# Minibinder mutations against a DUF35 domain-containing protein

The target is a DUF35 domain-containing protein from Actinomycetota.

Target sequence: MTGPASHPPWCDLSRCGVAPDRPTGTHCSRLVVLGPYPPSTVVAEVSVAQGPPVPGYPWSGRPFVAVALGDGEGEDELCLTPLPVAMASGLGRVLIGFAREVEQ

Starting binder: SHEYMLPSLLALMADVPYMNVEQLKFVLRHIKGFRRSAEAAGDKKHVRLADSYFAEAKRKYRKRKAAQ

This is the structural model for those sequences.
Amino acid sequence: MTGPASHPPWCDLSRCGVAPDRPTGTHCSRLVVLGPYPPSTVVAEVSVAQGPPVPGYPWSGRPFVAVALGDGEGEDELCLTPLPVAMASGLGRVLIGFAREVEQ
Amino acid sequence: SHEYMLPSLLALMADVPYMNVEQLKFVLRHIKGFRRSAEAAGDKKHVRLADSYFAEAKRKYRKRKAAQ
């Protein structure tokens, strides 16, 4: 699976915008959906994405963790925030830590 | 800043005609994130661009969704 048009190992081929006849585009992972947890209507949709490299934009070819949070009642109500991988990792640890504090 | 999102957004928009429902949802959310950041930066040109792209992608999304 390695080659000029290969996909990252995390890529979900059914969601990916990159194909042999369209080698530019954005790779996407599977989507993880969290929530809602009533009475909250908040939903989180999380995946990994990687756009094509673009000269002059050094961030353009780096994978990022795509987090979309918001009211789950409208599909266009969620707003995506791209996180650098290190930020996503740190956020995950903090979220777990605070959730554990509340559950004590 | 919002400008780091622009290259991936442009690539996504070029592919909209070929996208399925799940890919279009991703694009719509990406546009909303870009718009929010552009608005916070006071970049009215990019806010208008985001609104135009959102309308285009939303129209395609509705067509794909209706065809299910």

All structures and binding outcomes here are computed predictions, not measurements.

## Trial 1: Gly33Met and Lys65Glu

Q: Do the binder mutations Gly33Met and Lys65Glu strengthen or weaken the complex?

A: They are predicted to weaken it, so the starting binder remains the reference, the best design so far. Gly33, in helix 2, grazes target Cys79 and Leu80, while Lys65, in helix 3, forms a salt bridge with target Glu75. The variant cannot be placed reliably. Crowding by methionine or repulsion between the glutamates could be responsible.

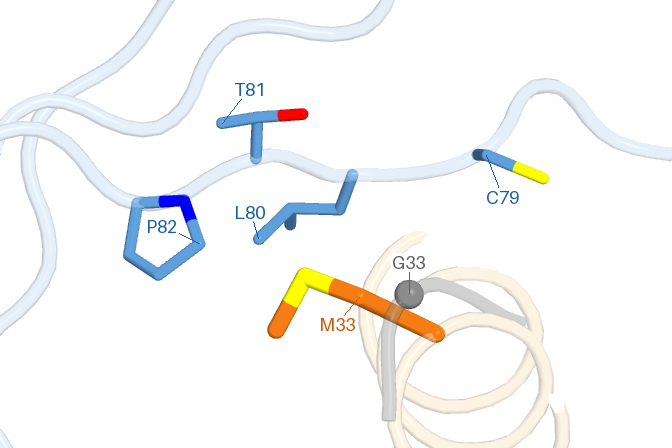
Gly33Met beside target Cys79 and Leu80, with the old residue gray, the new one orange and target residues blue. In every panel, a dashed line is a polar contact in that particular model; the description keeps to bonds found in a majority of the models.

## Trial 2: His30Phe

Q: Would ordering His30Phe give me a better binder?

A: Yes, a far better one is predicted, and it becomes the reference. Histidine in helix 2 only brushes target Phe64 and Leu80, whereas phenylalanine packs against both. The larger, nonpolar ring probably suits these hydrophobic strand residues better. Binder Lys58 also gains a salt bridge with target Glu75.

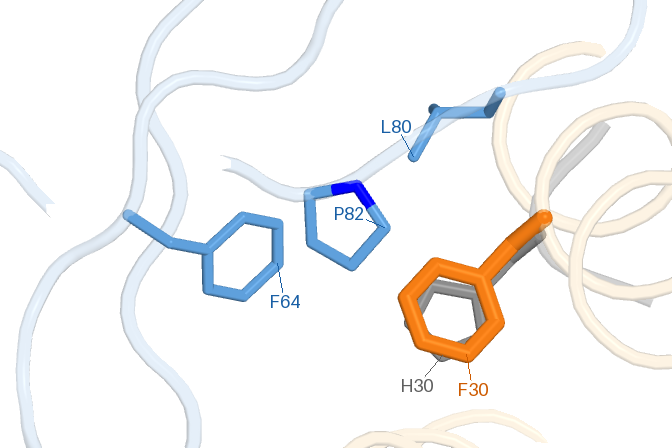
His30Phe with target Phe64, Leu80 and Pro82.

## Trial 3: Asp15Gln

Q: How does Asp15Gln compare with the reference?

A: It is predicted to underperform badly. Asp15, in helix 1, lightly touches the target loop around Arg22, and forms a salt bridge with that arginine in the starting model. Neutral glutamine yields no dependable pose, suggesting that the negative charge matters.

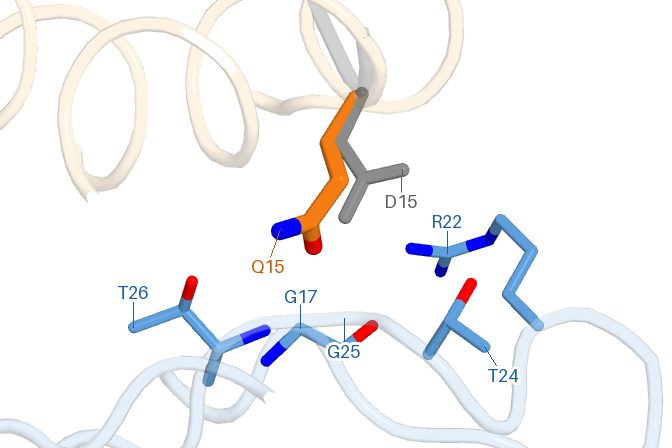
Asp15Gln laid onto the reference pose, near target Arg22 and Thr26.

## Trial 4: Gly33Phe

Q: Is Gly33Phe something I'd regret ordering?

A: Probably; predicted binding gets much worse. Glycine sits close to target Cys79 and Leu80, and with phenylalanine there the binder finds no convincing placement. As the only mutation, it suggests that this spot has no room for a large side chain.

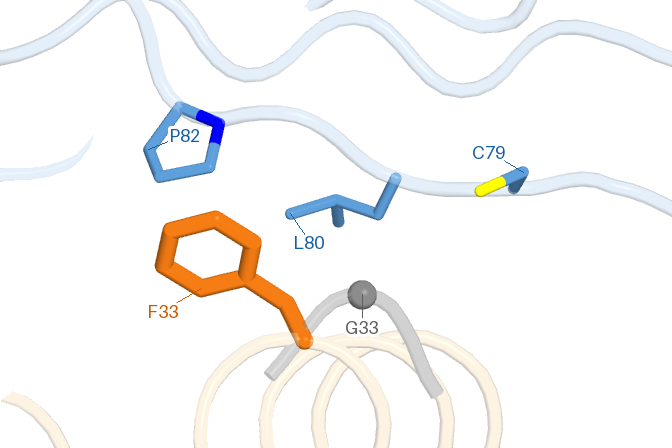
Gly33Phe with target Cys79, Leu80 and Pro82.

## Trial 5: Phe26Ile

Q: Does Phe26Ile strengthen or weaken the complex?

A: It greatly weakens the modelled complex. Phe26, in helix 2, rests against target Cys28, Ala49, Phe64, Ala66 and Leu80. Isoleucine leaves the pose uncertain. Though also hydrophobic, its shorter, branched side chain probably cannot span the patch that the ring covers.

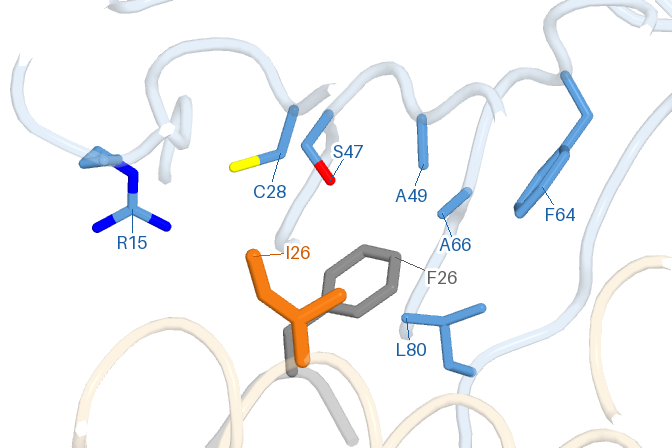
Phe26Ile among target Ala49, Phe64, Ala66 and Leu80.

## Trial 6: Phe54Tyr and Lys58Tyr

Q: Would Phe54Tyr with Lys58Tyr give me a better binder?

A: No, a worse one is predicted. In helix 3, Phe54 leans on target Asp76, and Lys58 forms salt bridges with target Glu75 and Asp76. Both tyrosines merely skim Asp76. Binder Tyr61 gains a hydrogen bond to target Glu75, but that apparently cannot replace the lost packing and charge pairing.

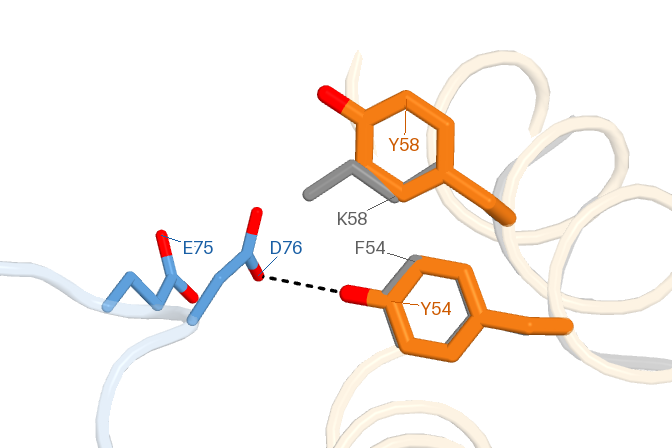
Phe54Tyr and Lys58Tyr with target Glu75 and Asp76.

## Trial 7: Lys32Arg and Gly33Asn

Q: How does Lys32Arg with Gly33Asn fare against the reference?

A: The pair is expected to fall far short. Lys32, in helix 2, lies against target Asp76 and Cys79, and the variant has no trustworthy pose. Arginine preserves the charge, so asparagine crowding target Cys79 and Leu80 seems the likelier cause, though the two are not separated here.

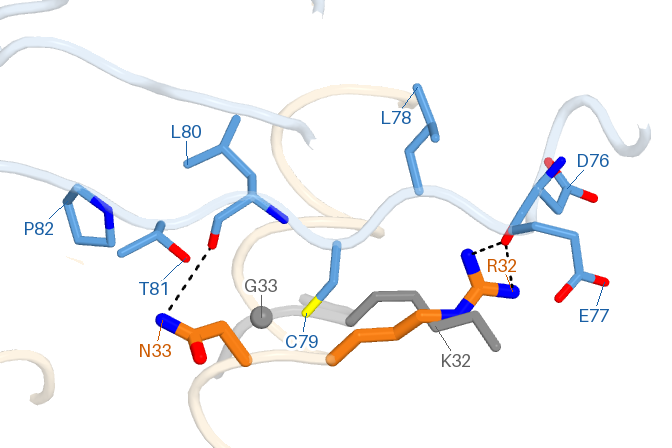
Lys32Arg and Gly33Asn along target Asp76 to Pro82.

## Trial 8: Tyr18Glu and Gly33Leu

Q: Would I regret ordering Tyr18Glu with Gly33Leu?

A: Probably; computed binding drops sharply. Binder Tyr18 packs against target Arg22 in the reference, but the variant's contacts are too uncertain to read. Glutamate removes that ring and leucine adds bulk beside target Cys79 and Leu80, so either could contribute.

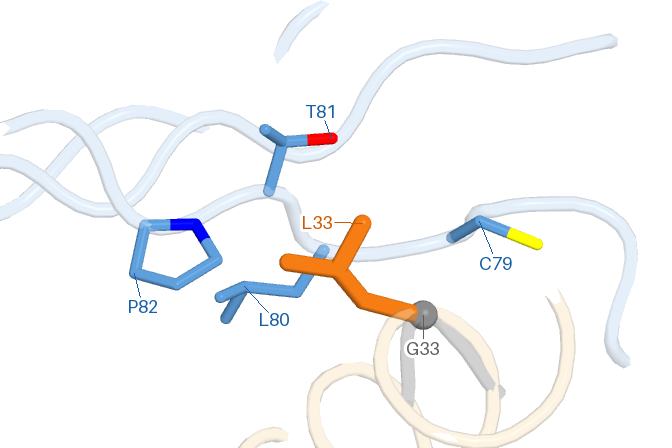
Gly33Leu laid onto the reference pose, beside target Cys79 and Leu80.

## Trial 9: Phe26Met and Gly33Leu

Q: Do Phe26Met and Gly33Leu strengthen or weaken the complex?

A: They are predicted to weaken it severely. No reliable binding arrangement emerges. Flexible methionine may cover target Phe64, Ala66 and Leu80 less well than a flat ring, but leucine in place of binder Gly33 could explain the loss by itself.

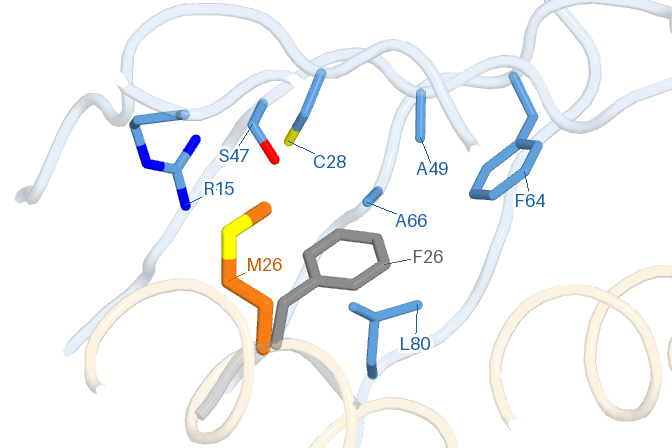
Phe26Met laid onto the reference pose, near target Phe64, Ala66 and Leu80.

## Trial 10: Gln23Tyr

Q: Would ordering Gln23Tyr give me a better binder?

A: No, a much worse one is expected. Gln23, in helix 2, hydrogen-bonds to the backbone of target Arg15 and Cys16. Tyrosine trades those bonds for packing against target Cys28, and binder Lys58 loses its salt bridge with target Glu75. The slim amide probably fastens this target loop in a way the ring cannot.

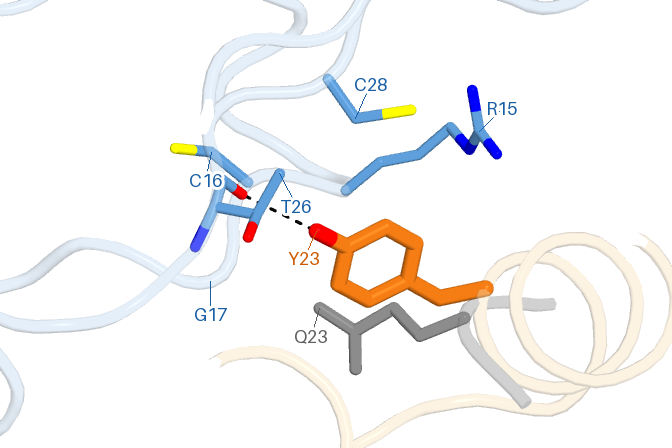
Gln23Tyr with target Arg15, Cys16 and Cys28.

## Trial 11: Arg29Leu and Gly33Asp

Q: How do Arg29Leu and Gly33Asp compare with the reference?

A: They are predicted to underperform by a wide margin. Arg29, in helix 2, forms a salt bridge with target Glu45 and a backbone hydrogen bond with target Leu80. The variant binds in a different pose, with Leu29 on target Phe64 and Pro82, and Asp33 hydrogen-bonded to target Tyr57. The shift suggests that the original arrangement cannot accommodate the pair.

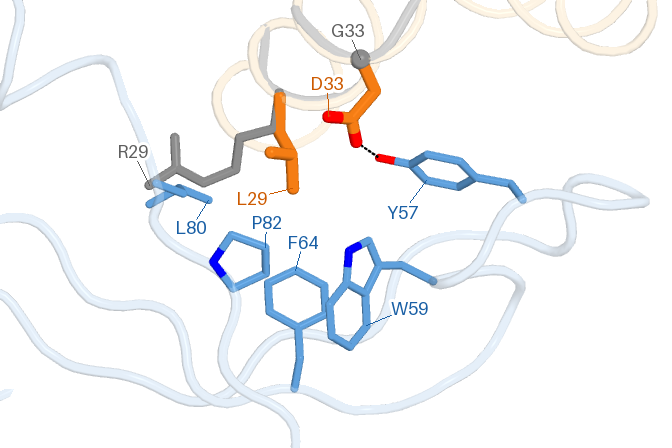
Arg29Leu and Gly33Asp near target Tyr57, Phe64 and Pro82, with the reference laid onto the variant's pose.

## Trial 12: Asn20Glu and Glu22Arg

Q: Is Asn20Glu with Glu22Arg an order I'd regret?

A: Probably; predicted binding gets worse. Asn20, in a binder loop, grazes target Ser14, while glutamate there makes no lasting contact. Glu22Arg, in helix 2, puts a positive charge near target Arg15, so repulsion is a plausible cause. Binder Gln23 also loses its hydrogen bond to target Cys16.

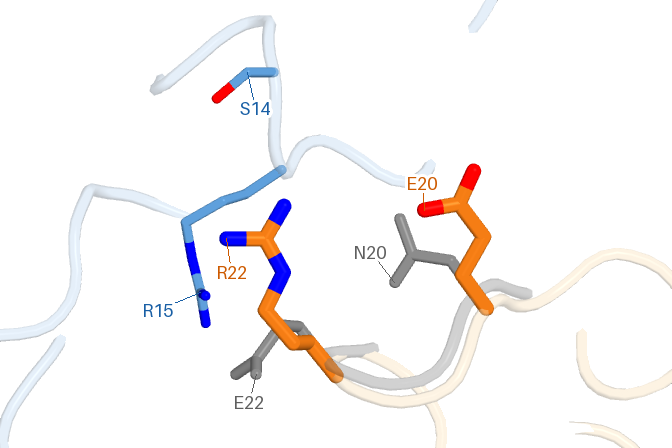
Asn20Glu and Glu22Arg with target Ser14 and Arg15.

## Trial 13: Ser8Ile and Lys32Arg

Q: Do Ser8Ile and Lys32Arg strengthen or weaken the complex?

A: They strengthen the modelled complex, and both join His30Phe in the reference. In helix 1, serine hardly reaches target Phe64, whereas isoleucine gives that ring a nonpolar partner. Arg32 keeps lysine's contact with target Cys79 and shifts from target Asp76 to a salt bridge with Glu77. Either mutation could supply the gain, and arginine's acceptance here points further toward Gly33Asn as the problem in trial 7.

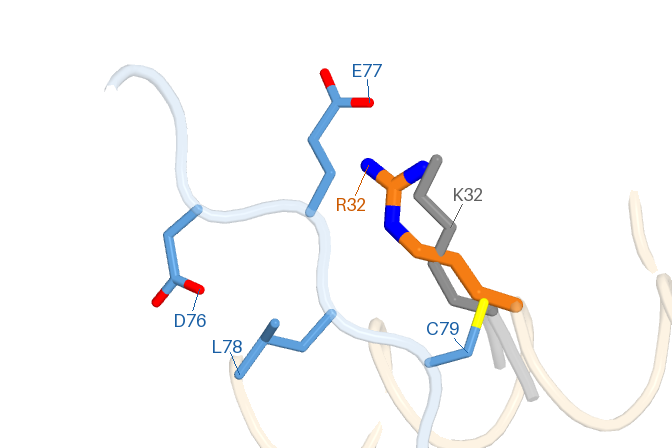
Lys32Arg with target Asp76, Glu77 and Cys79.

## Trial 14: Ala11Phe and Tyr18Glu

Q: Would Ala11Phe with Tyr18Glu give me a better binder?

A: No, the prediction is a worse one. Phe11, in helix 1, keeps alanine's contact with target Pro52 and adds Gly25. Glu18 lies against target Arg22 as tyrosine does, without forming a salt bridge. Binder Tyr4 loses its hydrogen bond to target Trp59, and binder Leu12 its packing on target Thr26, so helix 1 may sit less well.

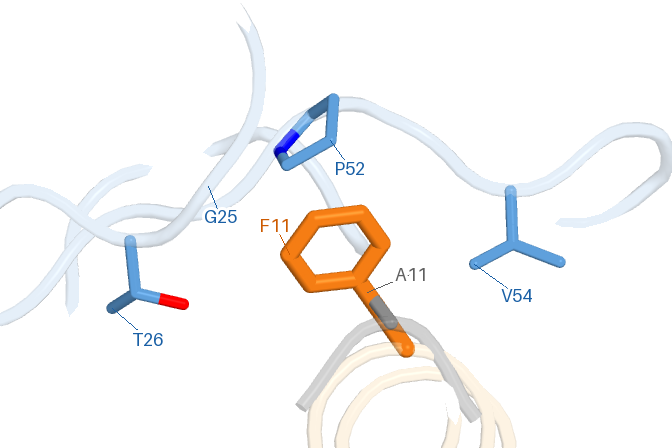
Ala11Phe with target Gly25, Thr26 and Pro52.

## Trial 15: Arg29His and Arg36Met

Q: How does Arg29His with Arg36Met fare against the reference?

A: The pair is predicted to outperform it, and both mutations are carried forward. His29 gives up the salt bridge with target Glu45, but keeps the contacts with target Leu78 and Leu80 and adds Asp76. Met36, further along helix 2, touches target Cys79 less than arginine does.

Binder Lys25, Leu28 and Arg32 all gain contacts with target Glu75 or Asp76. A closer fit to this acidic loop may explain the result, though neither mutation is tested alone.

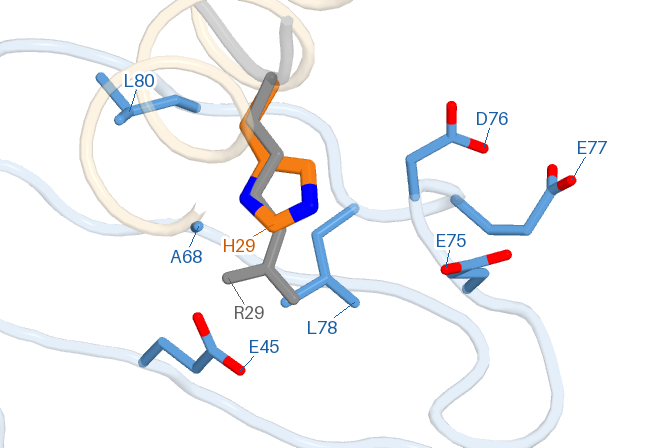
Arg29His with target Glu45, Asp76, Leu78 and Leu80.

## Trial 16: Tyr4Trp and His29Val

Q: Would I regret ordering Tyr4Trp with His29Val?

A: Probably; expected binding gets far worse. In helix 1, Trp4 stays on target Pro82 and Pro84 and adds Leu83, but loses tyrosine's contacts with target Trp59. Val29 keeps the backbone bond to target Leu80 but leaves Asp76, and the acidic loop contacts gained in trial 15 disappear. Either loss could matter.

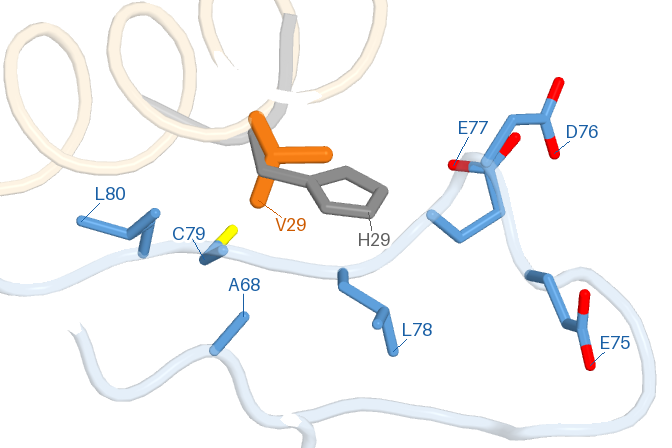
His29Val with target Asp76, Leu78, Cys79 and Leu80.

## Trial 17: Phe30Leu and Arg32Pro

Q: Do Phe30Leu and Arg32Pro strengthen or weaken the complex?

A: They are predicted to weaken it greatly. Leu30 still meets target Leu80 and Pro82. Pro32 retains only target Cys79, losing arginine's salt bridge and hydrogen bond with target Asp76. Proline also tends to disrupt helices, making it the likelier cause, although the smaller leucine may contribute.

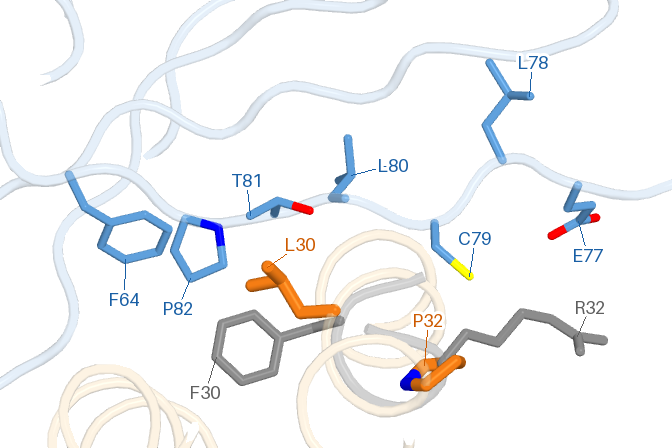
Phe30Leu and Arg32Pro with target Glu77, Cys79, Leu80 and Pro82.

## The final design: Ser8Ile, Arg29His, His30Phe, Lys32Arg and Arg36Met

The design from trial 15 ranks highest, with a confidently modelled interface and far better predicted binding than the start.

Final binder: SHEYMLPILLALMADVPYMNVEQLKFVLHFIRGFRMSAEAAGDKKHVRLADSYFAEAKRKYRKRKAAQ

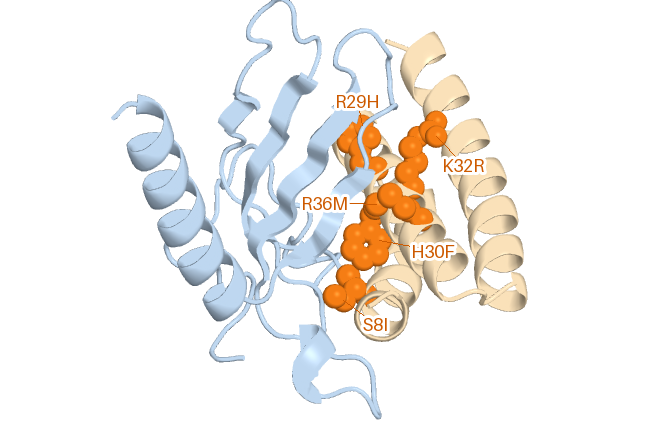
The final complex, with the target pale blue, the binder pale orange and the mutated side chains as orange spheres.

## What this target wants from a binder

The predictions favor hydrophobic cover for the target's strands around Phe64 and Leu80. Single mutations support phenylalanine at binder positions 26 and 30, and Ile8 extends that surface. Near the target's Arg15 and Arg22, they favor a hydrogen-bonding Gln23 and a negative Asp15 on the binder.

The target's acidic loop, Glu75 to Glu77, pairs with positive binder residues Arg32, Lys58 and Lys65, with His29 packed alongside. Binder Tyr4 and Tyr18 rest on target Trp59 and Arg22, respectively. These preferences are less certain, since they come from paired mutations.

The predictions also favor keeping binder Gly33, as every variant that replaces it fares worse, though only phenylalanine is tested alone. More tentatively, they argue against a positive charge at binder position 22, glutamate at 18 and proline at 32.